Client: The target is human lysosomal thioesterase PPT2: SYKPVIVVHGLFDSSYSFRHLLEYINETHPGTVVTVLDLFDGRESLRPLWEQVQGFREAVVPIMAKAPQGVHLICYSQGGLVCRALLSVMDDHNVDSFISLSSPQMGQYGDTDYLKWLFPTSMRSNLYRICYSPWGQEFSICNYWHDPHHDDLYLNASSFLALINGERDHPNATVWRKNFLRVGHLVLIGGPDDGVITPWQSSFFGFYDANETVLEMEEQLVYLRDSFGLKTLLARGAIVRCPMAGISHTAWHSNRTLYETCIEPWLS

The starting antibody Fv is: VH: QVQLVQSGAEVKKPGSSVKVSCKASGGTFSDYAISWVRQAPGQGLEYLGYIIPIFGTANYNEKFKGRVTITADKSTSTAYMELSSLRSEDTAVYYCARVDWEFSSGAFDIWGQGTMVTVSS VL: DVVMTQSPLSLPVTLGQPASISCRSSQSLVYSDGDTYLNWFQQRPGQSPRRLIYKVSNRDSGVPDRFSGSGSGTDFTLKISRVEAEDVGVYYCMQGTHWPYTFGQGTKLEIK

In silico complex, binder last:
Amino acid sequence: SYKPVIVVHGLFDSSYSFRHLLEYINETHPGTVVTVLDLFDGRESLRPLWEQVQGFREAVVPIMAKAPQGVHLICYSQGGLVCRALLSVMDDHNVDSFISLSSPQMGQYGDTDYLKWLFPTSMRSNLYRICYSPWGQEFSICNYWHDPHHDDLYLNASSFLALINGERDHPNATVWRKNFLRVGHLVLIGGPDDGVITPWQSSFFGFYDANETVLEMEEQLVYLRDSFGLKTLLARGAIVRCPMAGISHTAWHSNRTLYETCIEPWLS
Amino acid sequence: QVQLVQSGAEVKKPGSSVKVSCKASGGTFSDYAISWVRQAPGQGLEYLGYIIPIFGTANYNEKFKGRVTITADKSTSTAYMELSSLRSEDTAVYYCARVDWEFSSGAFDIWGQGTMVTVSS
Amino acid sequence: DVVMTQSPLSLPVTLGQPASISCRSSQSLVYSDGDTYLNWFQQRPGQSPRRLIYKVSNRDSGVPDRFSGSGSGTDFTLKISRVEAEDVGVYYCMQGTHWPYTFGQGTKLEIK
């Protein structure tokens, strides 16, 4: 009698990472059908995000068809961007709660713990040279890389984030906004101790200006112009913000207090 | 001066695999991409794929249907291309090339010397 | 895949005379950033290819100024103002806008 839950993983991730989240859901919502999608695992998560959106769309269609009362999405890290694009391109989705679990919704401008481990010199000031090129845009991290010091390059070269945010004109923007607005609730989860999402406020649609000062969601042009429906959703009372300190990037799906506070109330 | 030095010529039988190496010297390896291009005797150039070592994975031309694997070892500044299920039409000189993203995006500014791979029964 | 068509495929030229090589793409090479990722390479006999021109008209370091590139959209030209003996070889255009990136068939430049 609970709505089915669909889980979408993040960069370099797989379905196994969600075993604790599944346990929590089973304890609080027994009988809930939970599907953790096992597409684009590991290195395949570097495939272009539009390719991932298409693959995940094909996977969710039969699940949604079997649940006419609706489904919930829990989307982690990079997976939150896949899910937001999915909600924009599907005119027939029936998603009630879209739960965005520490996702770089306004982009990423920081050395991830993974990149720092591989490259001891700072990469964030130089990654624009790779990412804002046709070659770089063939990789998912570049699809949402957002260098505030090269915003003109971002606006022109991003093949994904600038489009789904309505920061660059696209013939489908009106339809994408309409489709996204069909969601019942947008639940934003993240926190200052994440260590990977940079700025961590990207999980709440905040981001850097040119001076690396964080502007919150309501200060962003995409919000003020209501480019893809954030202002409309906020006005409906459909946006839930659930920040939590003390949680590292890999712990969001394995913290019981986070689940009980931020996720559990939205799994009707 | 950056140089790309490739492994030596190979003679292989149909159905086997070949792994060609490409070692970068005289510069940084991690700040650019390494591409693999081949040239059959008397023919033009054909693009196989590229790796961005900082991401640790490659983008492949679908034409090769998973027969090609491109990897990089940052500790030795070496890229590798492995082609499996070899056929006679895979006989070619295989080149690695550095992709210069800052100036020319998609232009190979430095090429290896080439590795002849001959597939014959 | 974007098809790159070069013309002519064989180009005999008298020393000191100009040469011109055409390259046409099956679709626009203008990327969303406004740049055009059309490149030219030279392959001398027995050697690896060498970059001459990137992004339509930019000469690579060490390339003589007798080489120039021009064009837009789908039509591009490499010109050599005065052919010299060392210019013998095969010239390739390449597009880097649309994955998978593709080459023209090559134009063999020979001295008459």

How does it sit?

Consultant: All structures and binding effects here are a prediction model's presumably reasonable guesses, not measurements. Numbering runs sequentially along each chain, with HC for heavy and LC for light. CDR-H2 lays HC Ile52, Ile54 and Phe55 over a hydrophobic patch including target Phe119, Ile130 and Phe139. HC Tyr50, HC Trp101 and LC Tyr101 meet target Trp135, while CDR-L1 reaches target Pro134 and Asn156. This is our first template, the best design so far, on which each step builds.

Client: What does LC Y31W+S32R do in CDR-L1?

Consultant: Predicted binding is about unchanged, so the template stays. The larger ring keeps target Ser133 and Pro134 and adds Tyr132, Gln137 and Ala157. Arginine trades serine's hydrogen bond to the target Asn156 backbone for one to Ala157, but nears Arg168, whose like charge may offset the gains.

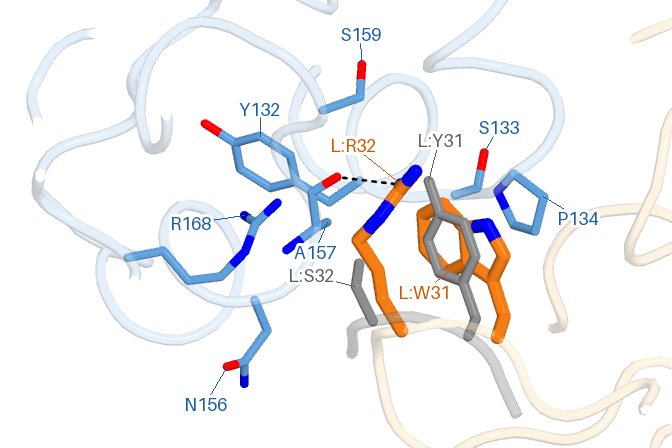
LC Y31W+S32R near target Pro134 and Arg168, with old side chains gray, new ones orange and target residues blue. In every panel, a dashed line is a polar contact in that particular model; some don't hold up in repeat predictions, and the text doesn't count them.

Client: And LC D33I, next door?

Consultant: It is predicted to weaken binding sharply and is dropped. Aspartate rests against target Asn156, whereas isoleucine meets Arg168, and HC Asn59 loses its hydrogen bond to target Arg47. A greasy side chain probably suits this polar edge poorly.

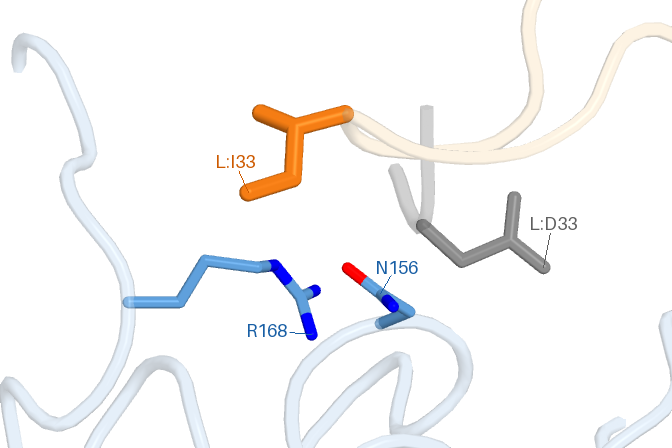
LC D33I beside target Asn156 and Arg168, with the old binder laid onto the new pose.

Client: What about HC A58T in CDR-H2?

Consultant: Predicted binding is greatly reduced, so alanine stays. It only grazes target Arg47 and Phe139, and the threonine variant cannot be placed reliably. Branching might disturb the loop, but the contacts cannot tell us.

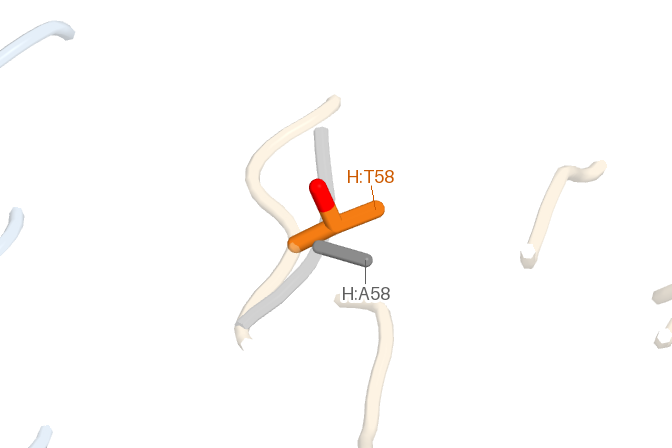
HC A58T, with the old binder laid onto the new pose.

Client: How does LC Y101R fare in CDR-L3?

Consultant: Predicted binding is improved, making this the template. Like tyrosine, arginine lies against target Trp135, but it also forms a salt bridge with Glu138, which gains a hydrogen bond from HC Tyr50. Pairing that acid plausibly explains the benefit.

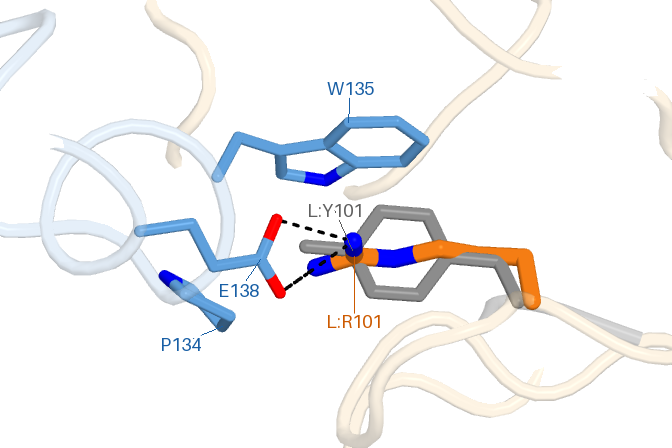
LC Y101R with target Pro134, Trp135 and Glu138.

Client: What about HC W101F + LC Y31W?

Consultant: Predicted binding is essentially unchanged, and neither is kept. In CDR-H3, phenylalanine contacts target Ile130 and Trp135 in place of tryptophan's Arg129. LC Trp31 again spreads wider, but losses elsewhere, including HC Ile52 against target Ile130, may cancel that.

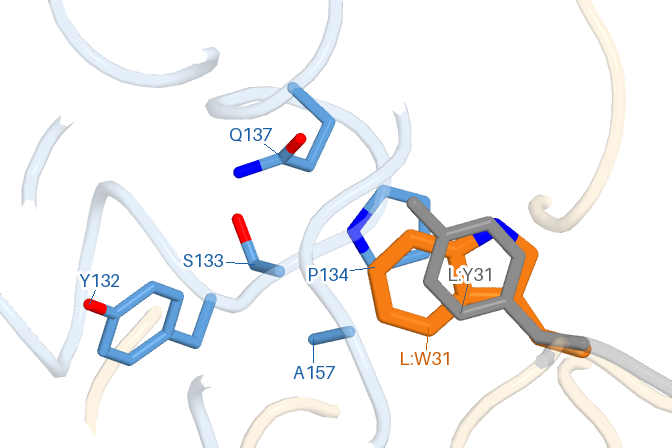
LC Y31W among target Tyr132, Pro134 and Gln137.

Client: And HC I54W + LC Y31L?

Consultant: This pair is predicted to weaken binding severely and is discarded. In the template, HC Ile54 touches target Phe119 and Ile130, and LC Tyr31 touches target Ser133 and Pro134. The variant has no trustworthy placement. Tryptophan may crowd the patch, though this step cannot separate the replacements.

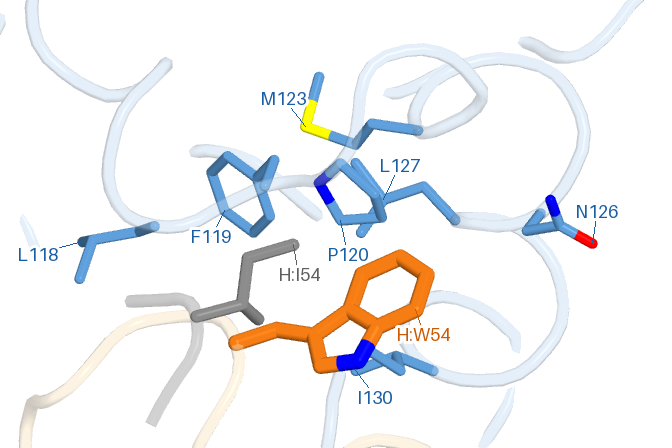
HC I54W near target Phe119, Met123 and Ile130.

Client: What does LC S32R do alone?

Consultant: It leaves predicted binding about unchanged, so serine remains. Arginine gives up the hydrogen bond to target Asn156 while lying along Asn156, Ala157, Ser159 and Arg168. The wider contact may just balance the lost bond and charge repulsion.

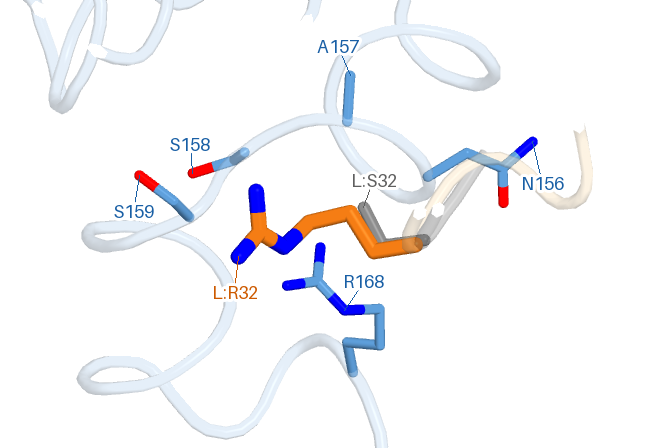
LC S32R beside target Asn156, Ser159 and Arg168.

Client: How about HC T57A+W101F with LC N39Y+N58D?

Consultant: Together they are predicted to strengthen binding, and all enter the template. HC Phe101 keeps tryptophan's contact with target Arg129 and adds Ile130, Ser133 and Trp135, perhaps fitting more snugly. HC Ala57 retains threonine's contact with target Phe139 but loses Leu46. In CDR-L1, LC Tyr39 brushes target Trp135, where asparagine has no stable contact; LC position 58, in CDR-L2, has none either way. No single replacement can take the credit.

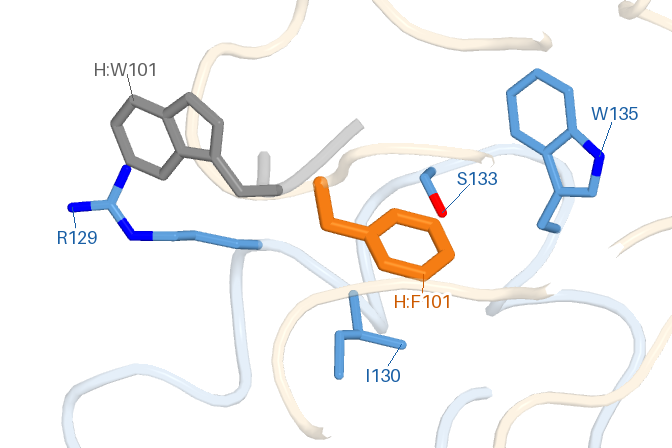
HC W101F with target Arg129, Ile130, Ser133 and Trp135.

Client: What does LC Y31W do on this template?

Consultant: Predicted binding is nearly unchanged, so tyrosine stays. Tryptophan adds target Tyr132, Ser133 and Gln137 to tyrosine's Pro134 and Ala157. Covering more surface here seems insufficient by itself.

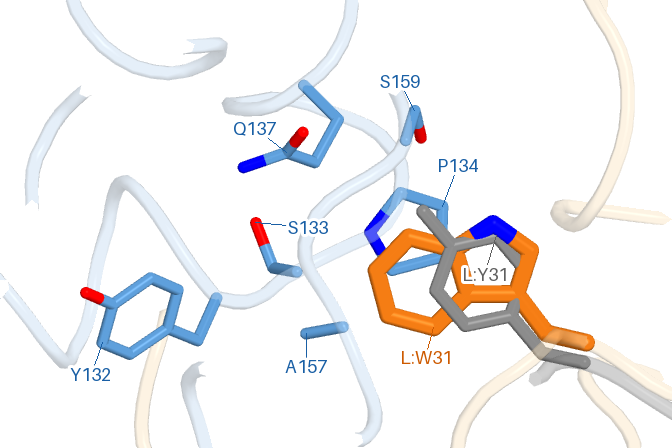
LC Y31W near target Tyr132, Pro134 and Ala157.

Client: And HC A107G in CDR-H3?

Consultant: Predicted binding holds about level, and the template stands. Alanine's methyl presses on target Trp135, which glycine hardly reaches, suggesting that this small contact is dispensable.

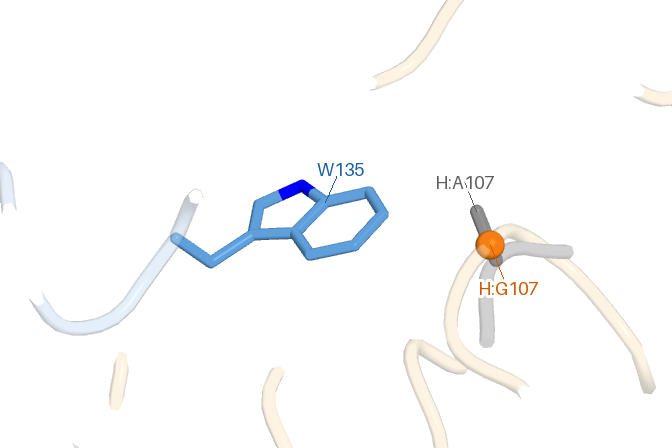
HC A107G beside target Trp135.

Client: What about LC S32R+Y39N?

Consultant: Predicted binding is roughly unchanged, and neither is adopted. Arginine exchanges the hydrogen bond to target Asn156 for contact with Ala157 and Ser159, again near Arg168. Restoring LC Asn39 removes a faint touch on target Trp135, so tyrosine there appears inessential.

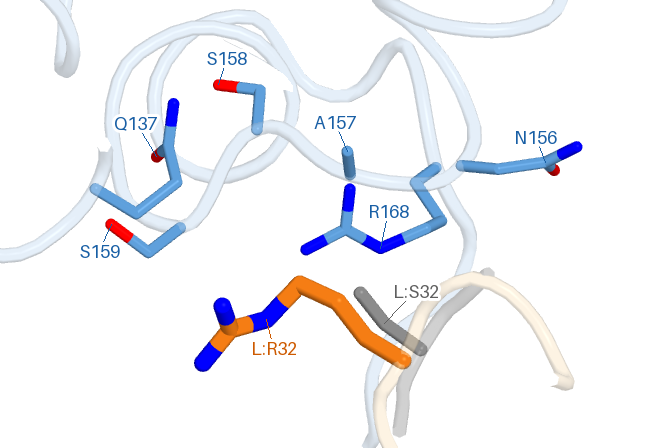
LC S32R with target Ala157, Ser159 and Arg168.

Client: How does LC Y31L fare alone?

Consultant: With predicted binding about unchanged, the template stays. Leucine keeps target Pro134 but loses Ala157. That tolerance points toward HC I54W as the trouble in the earlier pair, although the template differs.

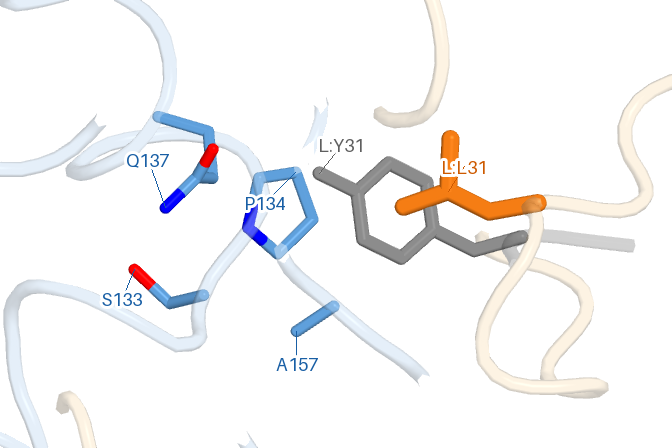
LC Y31L near target Pro134 and Ala157.

Client: And HC G106Y with LC Y31W+S32R?

Consultant: Predicted binding is improved, and all three are carried forward. Where glycine makes no lasting contact, HC Tyr106 reaches from CDR-H3 onto target Ser133, Pro134 and Trp135. LC Trp31 widens its coverage around target Pro134, and LC Arg32 bonds to the backbone of target Ala157 instead of Asn156. The LC pair is neutral on the starting design, so the new tyrosine plausibly matters, but it is never tested alone.

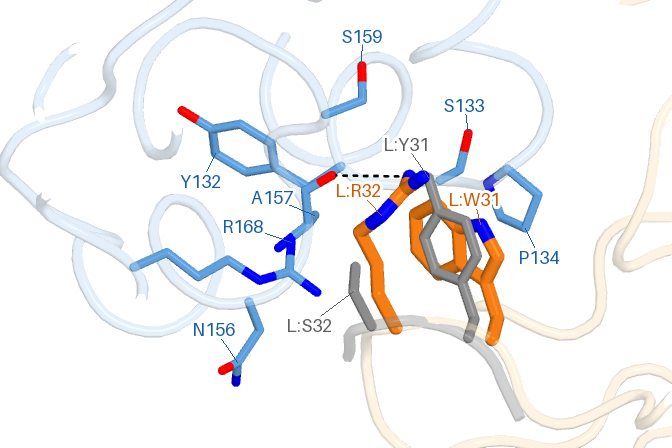
LC Y31W+S32R among target Tyr132, Pro134, Ala157 and Arg168.

Client: What does HC A57V+F101Y do?

Consultant: Predicted binding is reduced, so both are rejected. Valine adds target Arg43 to the Leu46 and Phe139 that alanine now touches. Tyrosine keeps target Arg129 and Ile130 but loses Ser133 and Trp135. Its hydroxyl may displace the ring, though valine could share the blame.

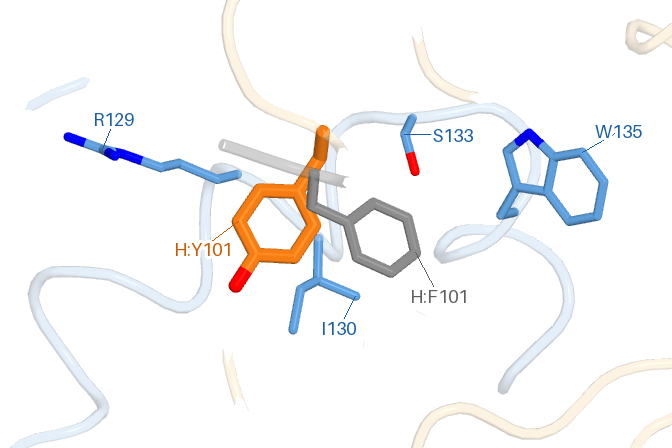
HC F101Y with target Arg129, Ile130, Ser133 and Trp135.

Client: Which design is best overall?

Consultant: The one carrying HC T57A+W101F+G106Y and LC Y31W+S32R+N39Y+N58D+Y101R, with predicted binding greatly improved over the start: VH: QVQLVQSGAEVKKPGSSVKVSCKASGGTFSDYAISWVRQAPGQGLEYLGYIIPIFGAANYNEKFKGRVTITADKSTSTAYMELSSLRSEDTAVYYCARVDFEFSSYAFDIWGQGTMVTVSS VL: DVVMTQSPLSLPVTLGQPASISCRSSQSLVWRDGDTYLYWFQQRPGQSPRRLIYKVSDRDSGVPDRFSGSGSGTDFTLKISRVEAEDVGVYYCMQGTHWPRTFGQGTKLEIK

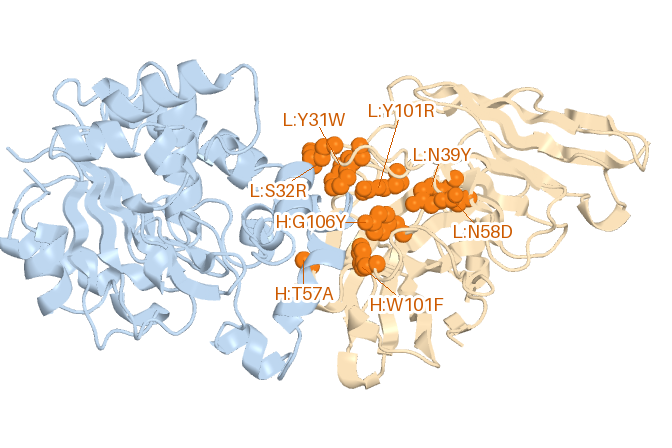
The whole final complex, target pale blue and binder pale orange, with side chains that differ from the start as orange spheres.

Client: What does this target want from a binder?

Consultant: The predictions favor aromatic rings around target Trp135, from HC Tyr50, Phe101 and Tyr106, and hydrophobic HC Ile52, Ile54 and Phe55 across the neighboring patch. They also favor a positive charge at LC 101 to pair with target Glu138, the only gain traced to a single replacement. LC 31 accepts tyrosine, tryptophan or leucine against target Pro134, and LC 32 accepts serine or arginine. They disfavor isoleucine at LC 33, threonine at HC 58, HC Val57 combined with HC Tyr101, and probably tryptophan at HC 54.